# Substitutions in a minibinder against a MarR family regulator

The target was a MarR family DNA-binding transcriptional regulator from Bacteroidota.

Target sequence: MTQEQFSKYSFLLDRTARRVKQYAQQKFKLGDFDITVDQWLILKNLSENDLLSQTELAQMVFKDQPTLTRIIDILVKKGFVQRVPHPLDRRSFQLLLTNEGKSKVEELKPQIASIREKAWENLDKSDFEEFKRILNTIYNNLE

Starting binder sequence: SEEEEFEALLDRLAEAFQLFQLFAGDDEESKRIMREARRIYRRFRRAYRRGEYRRYRRELEIHVTIWAALAILYAA

This is the structural model for those sequences.
């Protein structure tokens, strides 16, 4: 495989992954779910991990601190998250998911599954297994 | 610039990890994969802060590709 061919295939994979995320974002907007995909992802992580600082959460969701702070501000205003002062570090906060936030996570889980089903529409188990085999092969070839 | 190109690759890697995270379950395999993803991301963020763009660029490109594919797989 030439360098040019590899670049084209890498672009296709990246573009496809971005399209899946864009579809999920569109589904959330058109479904009037009251939160974005990124916001839901924050709530999901808080539901799975007790008492995270903003620094810890930023690392867990692969976002920089300023971007996360803006998202947290929105979620606090919507009543899904609250900040509490860290008992041992006055310059940091711990984040708590409210009961409304917990309910929002559970409410939208089936919508994530629906997006997943749409992404693989018209593909079957053999396609999935072959894709998995190819990915494992590529993974094992890499250092 | 080398810095700008490296940063763009980091952003693409973060996007792939976020997409994987969107569809990942709470099973042990998914948790293990997410721990590896965070370790990988921290490693390249460190390389970026230290200005080691040329040294790590090829490896970062490979990770962007494979994690984009893994995110697509987990969308199934």
């Amino acid at each position: 495989m030439t360098q040019e061919q590899f670049s084209k295939y890498s672009f296709l994979l990246d573009r496809t992954a971005r399209r899946v995320k864009q579809y999920a974002q569109q589904k959330f907007k058109l479904g009037d779910f009251d939160i974005t995909v990124d916001q839901w992802l924050i709530l999901k992580n808080l539901s799975e991990n007790d008492l995270l600082s903003q620094t810890e959460l930023a690392q867990m969701v692969f976002k920089d601190q300023p971007t996360l702070t803006r998202i947290i501000d929105i979620l606090v205003k919507k009543g899904f998250v609250q900040r509490v002062p860290h008992p041992l570090d006055r310059r940091s906060f711990q984040l708590l998911l409210t009961n409304e936030g917990k309910s929002k996570v559970e409410e939208l889980k089936p919508q994530i599954a629906s997006i997943r089903e749409k992404a693989w529409e018209n593909l079957d188990k053999s396609d999935f297994e072959e894709f998995k085999r190819i990915l494992n092969t590529i993974y094992n070839n890499l250092e | 610039s080398e810095e700008e190109e490296f940063e763009a690759l980091l952003d693409r890697l973060a996007e792939a990890f976020q997409l994987f995270q969107l569809f990942a379950g709470d099973d042990e395999e998914s948790k293990r994969i997410m721990r590896e993803a965070r370790r990988i991301y921290r490693r390249f963020r460190r390389a970026y802060r230290r200005g080691e763009y040329r040294r790590y660029r090829r490896e970062l490109e490979i990770h962007v590709t494979i994690w984009a594919a893994l995110a697509i797989l987990y969308a199934a």

Every structure and binding effect described here was predicted by computation, not measured.

(1) The model suggested that changing binder Gln21 to Met, Ala75 to Ile and Ala76 to Met left affinity about where it was. Met21 traded hydrogen bonds to target Asn45 and the Met60 backbone for nonpolar contact with Val61 and Phe62. Ile75 reached target Val20 and Arg116, while Met76 kept alanine's partners. Gains and losses may have cancelled, and the starting design remained the template.

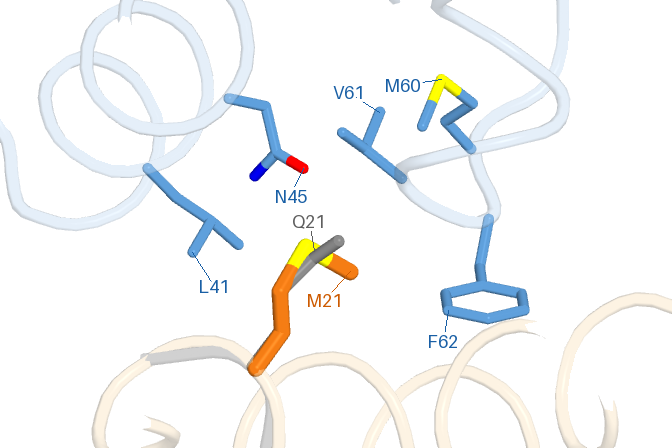
Gln21 to Met near target Leu41, Asn45 and Phe62, with the old side chain gray, the new one orange and target residues blue. Each close-up shows one of several predicted models, with close polar atoms joined by dashes; a bond that most other predictions lack is treated as absent in the text.

(2) The combination of Ala14 to Arg, Leu22 to Phe, Lys31 to Arg and Thr65 to Ala was predicted to strengthen binding. In helix 1, Phe22 kept leucine's partners and added target Ala24, Phe28 and Ile115, plausibly filling a hydrophobic pocket better. Arg31 gained hydrogen bonds to target Asn49 and the Glu48 backbone, Arg14 met target Phe62, and Ala65 added target Phe6. No substitution could be credited alone, and all four entered the template.

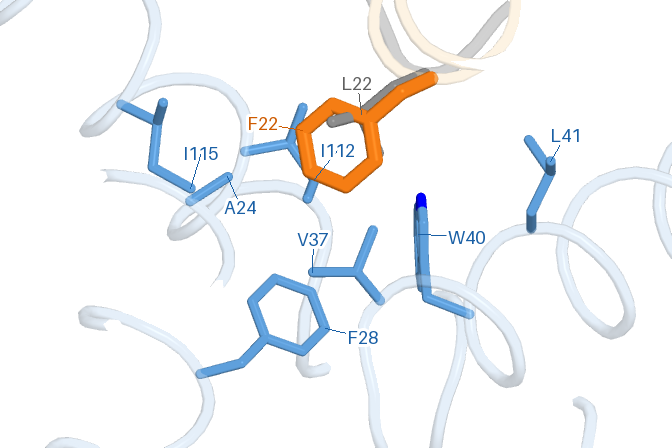
Leu22 to Phe among target Phe28, Val37, Trp40 and Ile115.

(3) When Arg38 to Tyr and Leu73 to Val were applied, predicted binding went down. The shorter Val73, in helix 3, no longer reached target Trp120 or Lys132, perhaps leaving that patch underfilled. Tyr38 exchanged target Met60 for Gln59. The template was kept.

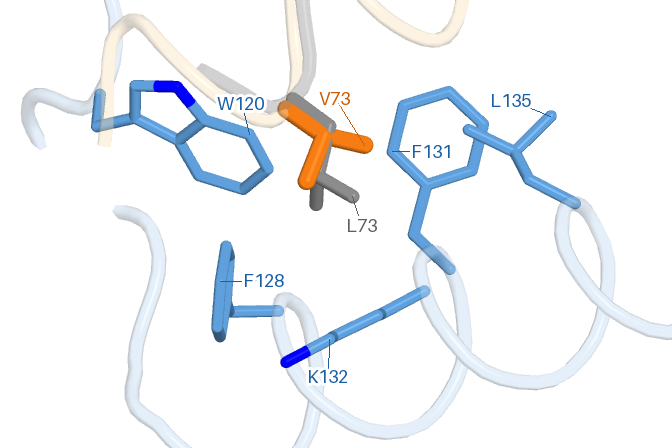
Leu73 to Val beside target Trp120, Phe128 and Lys132.

(4) The binder with Phe17 to Lys, Ala65 to Ile, Ile66 to Leu and Leu73 to Phe was expected to bind less avidly than the template, and was set aside. Phe73, like valine, lost target Trp120, suggesting that shape mattered more than bulk there. Ile65 and Leu66 shifted partners, while Lys17 still touched target Phe62.

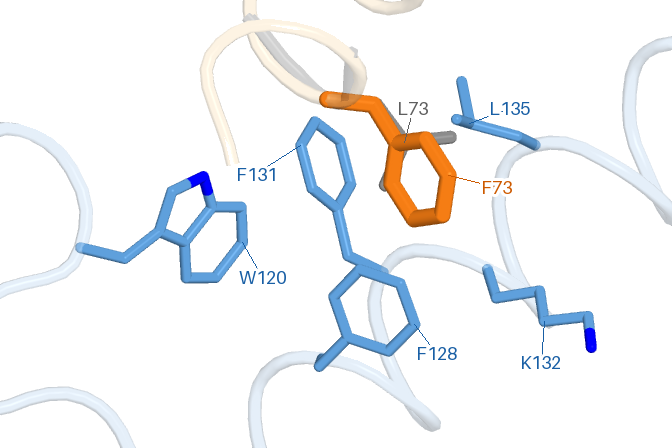
Leu73 to Phe beside target Trp120, Phe131 and Leu135.

(5) After Phe23 to Asp and Ile72 to Trp, modelled binding deteriorated sharply. The variant could not be placed reliably on the target and was dropped. Phe23 had rested against target Val20, Ile112, Ile115 and Arg116, and Ile72 against target Leu13, Thr16, Ala17 and Phe131. Burying a charge in the first site or crowding the second could have been responsible.

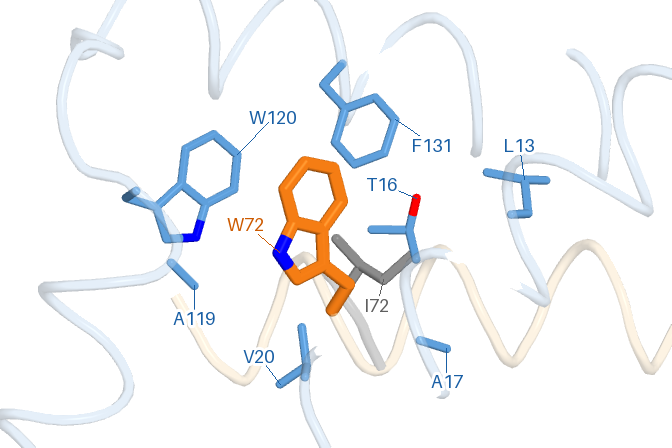
Ile72 to Trp among target Leu13, Thr16, Trp120 and Phe131.

(6) As a result of Leu19 to Val and Ala37 to Trp, much predicted affinity was lost, and the template stood. Val19 fell short of target Ala17, and Trp37 found no stable partner. Binder Gln18 and Met34 both stopped lying against target Phe62, so the large ring may have disturbed its neighbours.

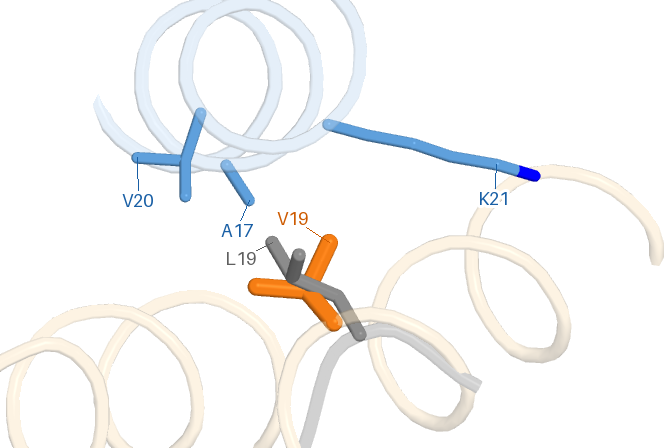
Leu19 to Val near target Ala17, Val20 and Lys21.

(7) The model suggested that Leu19 to Trp with Tyr41 to Phe left affinity lower than before. Trp19 moved from target Ala17 and Val20 toward Ala24, Gln25 and Val37, possibly crowding binder Phe22, which lost target Ile115. Phe41 retained target Phe62. Neither substitution was kept.

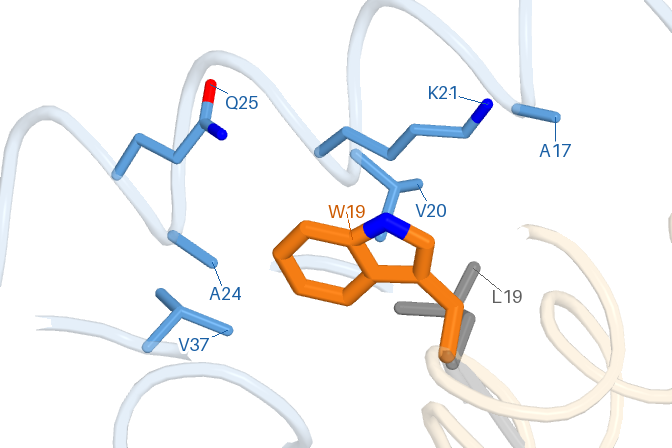
Leu19 to Trp near target Ala17, Val20, Gln25 and Val37.

(8) Together, Arg12 to Gln, Asp26 to Ala and Ala69 to Gln were predicted to weaken binding. Gln12 gave up a salt bridge to target Asp14. Gln69 hydrogen-bonded to target Tyr9 but put a polar amide among Leu13, Phe131 and Leu135. These costs apparently outweighed removing the like-charge pairing of binder Asp26 with target Glu48, and the template stayed.

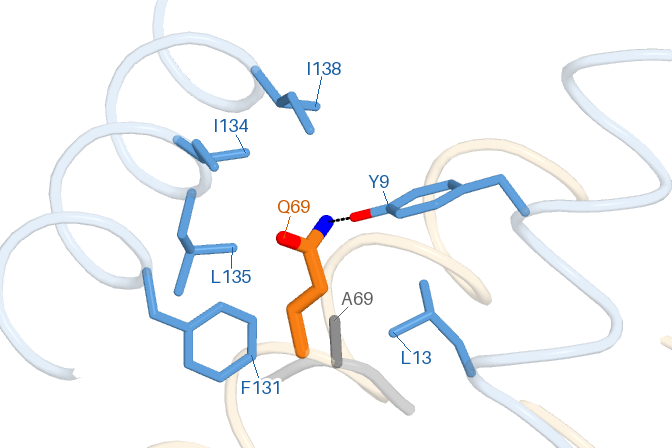
Ala69 to Gln among target Tyr9, Leu13, Phe131 and Leu135.

(9) When Gln21 to Met and Asp26 to Phe were applied, computed binding stayed roughly flat. The loop residue Phe26 spread onto target Trp40, Lys44, Val105 and Lys109, but binder positions 21 and 31 lost their hydrogen bonds. New nonpolar contact seemed only to offset lost polar contact, and the template was unchanged.

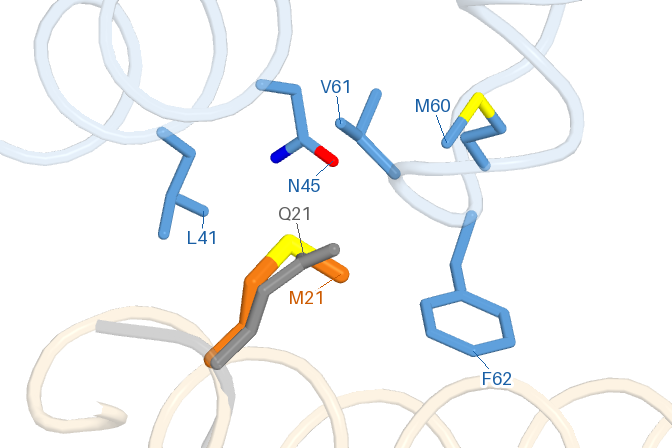
Gln21 to Met near target Asn45, Met60, Val61 and Phe62.

(10) The binder with Asp11 to Glu, Phe17 to Ala and Met34 to Leu was expected to bind about as avidly as the template, and did not replace it. Position 11 had no lasting contact either way. Binder Ala17 still touched target Phe62, while Leu34 only grazed it, suggesting that the ring at position 17 was dispensable.

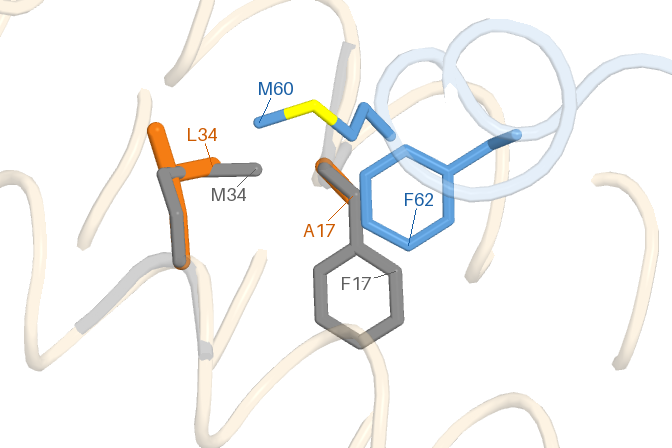
Phe17 to Ala and Met34 to Leu beside target Met60 and Phe62.

(11) After Val64 to His and Ile72 to Leu, modelled binding improved. Val64 had lacked a stable partner, whereas His64 lay against target Asp14 and hydrogen-bonded to it. Leu72 released target Leu13 but retained Thr16, Ala17 and Phe131. Pairing a donor with the acidic side chain was a plausible source of the gain, though it was not tested alone. This variant became the template.

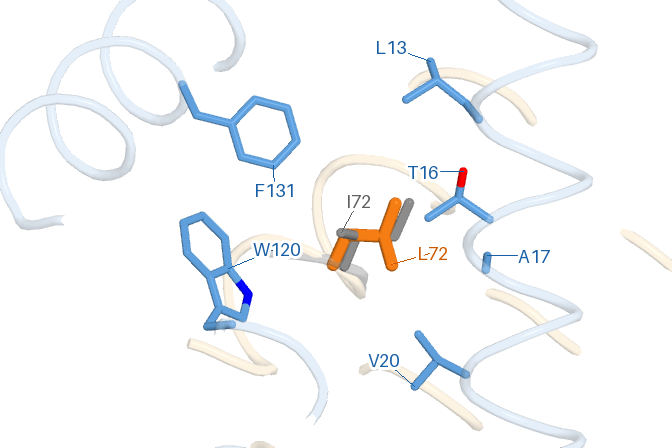
Ile72 to Leu among target Leu13, Thr16, Ala17 and Phe131.

(12) As a result of Arg12 to His, Gln21 to Ala and Ala37 to Leu, predicted affinity fell steeply, and the variant was discarded. Ala21 lost target Leu41 and the hydrogen bonds to Asn45 and Met60. Yet His12 replaced a like-charge approach to target Arg18 with a hydrogen bond, and Leu37 met target Phe62. The contacts did not explain so large a drop.

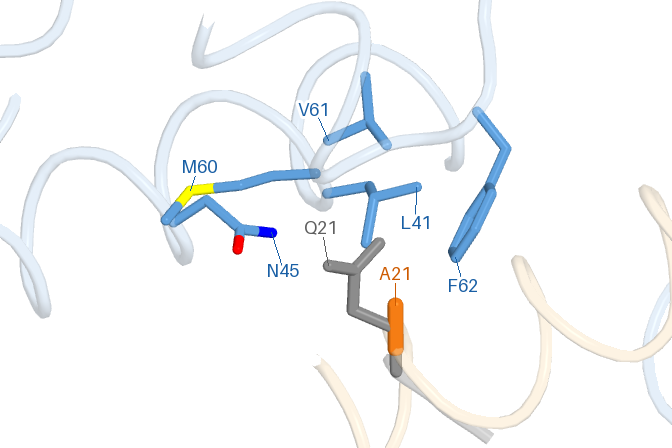
Gln21 to Ala near target Leu41, Asn45 and Met60.

(13) The model suggested that Arg14 to Gly with Phe22 to Trp lowered affinity. Trp22 added target Leu41 and a hydrogen bond to the Val37 backbone, but binder Glu15 and Leu19 lost target Lys21, and Gly14 scarcely reached target Phe62. Glycine may have loosened helix 1, or tryptophan overfilled the pocket. The template was retained.

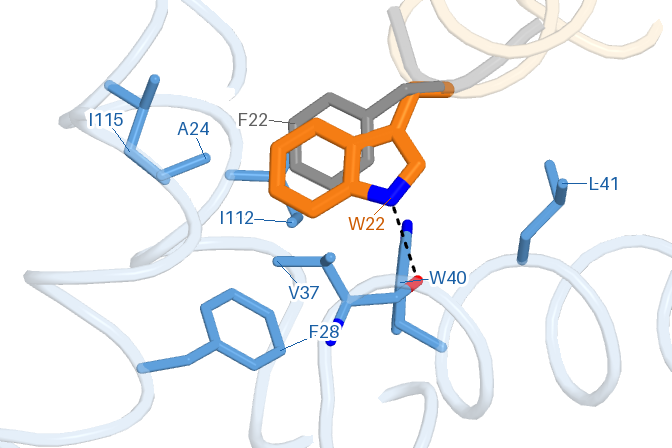
Phe22 to Trp among target Phe28, Val37, Trp40 and Leu41.

(14) The set of Glu15 to Asp, Phe17 to Met, Met34 to Arg and Ala68 to Ile was predicted to weaken binding greatly, and was not adopted. The shorter Asp15 lost the salt bridge to target Lys21. Met17 stayed on target Phe62, but Arg34 left it, pairing with target Glu48 near the like-charged Lys44. Ile68 gained contacts yet may have wedged helix 3 outward, since binder Ala65 and Ala69 lost some.

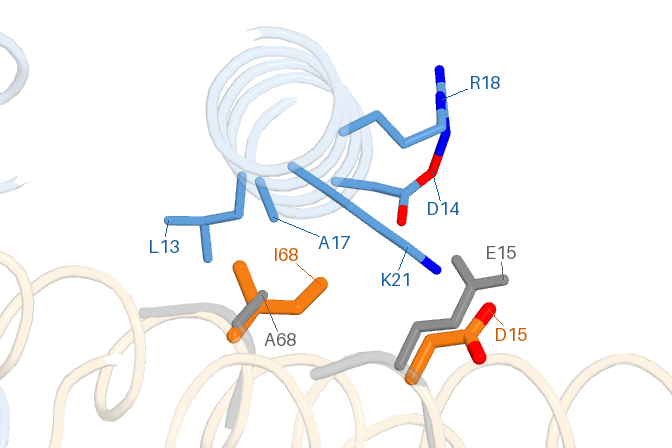
Ala68 to Ile and Glu15 to Asp near target Leu13, Asp14 and Lys21.

(15) When Phe17 to Tyr, Phe23 to Met and Arg31 to Tyr were applied, computed binding went far down. Tyr17 preserved contact with target Phe62, so the other substitutions seemed likelier causes. Met23 lost target Ile115 and a backbone hydrogen bond to Arg116, and Tyr31 lacked arginine's hydrogen bonds to target Glu48 and Asn49. The template stood.

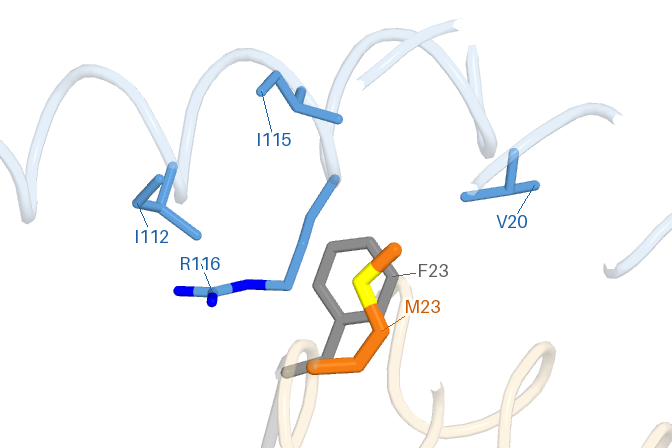
Phe23 to Met among target Val20, Ile115 and Arg116.

(16) The binder with Phe17 to Leu, Gln21 to Ala and Arg38 to Gln was expected to bind more avidly, and became the template. Leu17 kept target Phe62, Gln38 added target Gln59, and binder Gln18 and Met34 gained target Phe62 and Met60, respectively. Smaller side chains may have let this stretch of the target settle closer. Ala21 again shed glutamine's side-chain hydrogen bonds, so their loss alone was unlikely to explain variant 12.

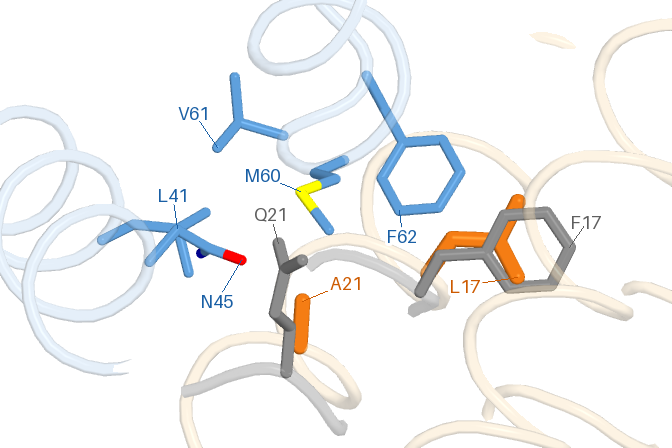
Gln21 to Ala and Phe17 to Leu near target Leu41, Met60 and Phe62.

(17) After Phe23 to Ile, Arg31 to Glu, Gln38 to Glu and Glu61 to Pro, modelled binding deteriorated severely, and no dependable complex emerged. Possible causes included losing the ring at position 23, placing negative charge near target Glu48 or Phe62, and breaking helix 3 with proline. None was carried forward.

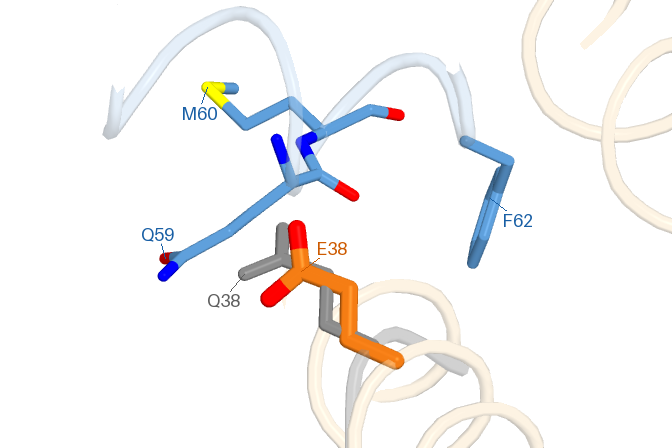
Gln38 to Glu beside target Gln59, Met60 and Phe62.

(18) As a result of Leu17 to Pro, Ala21 to Gln, His64 to Val and Leu72 to Ile, a great deal of predicted affinity was lost. Gln21 and Ile72 recovered their earlier contacts, but Val64 forfeited the hydrogen bond to target Asp14. Pro17 still touched target Phe62, though it probably strained helix 1 because proline cannot donate a backbone hydrogen bond. The template stayed.

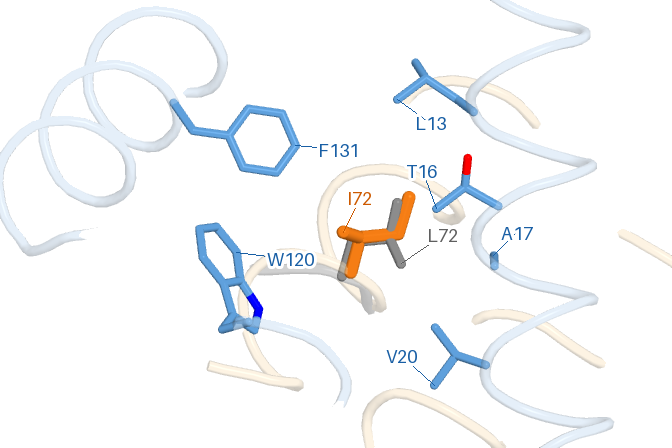
Leu72 to Ile among target Leu13, Thr16, Ala17 and Phe131.

Variant 16, which also carried the substitutions of variants 2 and 11, was the best design. It was predicted to bind far better than the start, with a confidently modelled interface.

Final binder sequence: SEEEEFEALLDRLREALQLFAFFAGDDEESRRIMREAQRIYRRFRRAYRRGEYRRYRRELEIHHAIWAALALLYAA

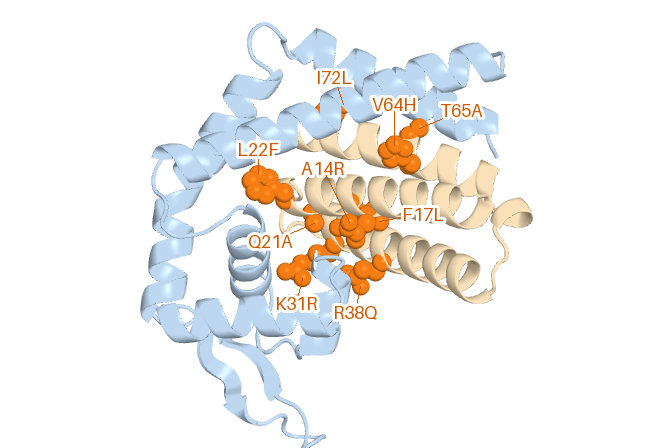
The final complex, with the target pale blue, the binder pale orange and side chains that differ from the start as orange spheres.

The predictions favored a hydrophobic interface matched in shape. On binder helix 1, this meant Leu19 against target Val20, Phe22 beside target Phe28 and Trp40, and Phe23 against target Ile115 and Arg116. On helix 3, it meant small alanines at 65, 68 and 69, with leucines at 72 and 73 against target Phe131. The favored polar anchors were His64 for target Asp14 and Arg31 for target Glu48 and Asn49. Around target Met60 and Phe62, the best design used uncharged Leu17, Gln18, Met34 and Gln38, with a small Ala21 nearby.

The predictions disfavored variants that replaced binder Leu19, Phe23 or Leu73, enlarged Ala37 or Ala68, put polar groups in hydrophobic sites, or introduced proline or glycine into a helix. Because substitutions always came in groups, each of these preferences remained an inference.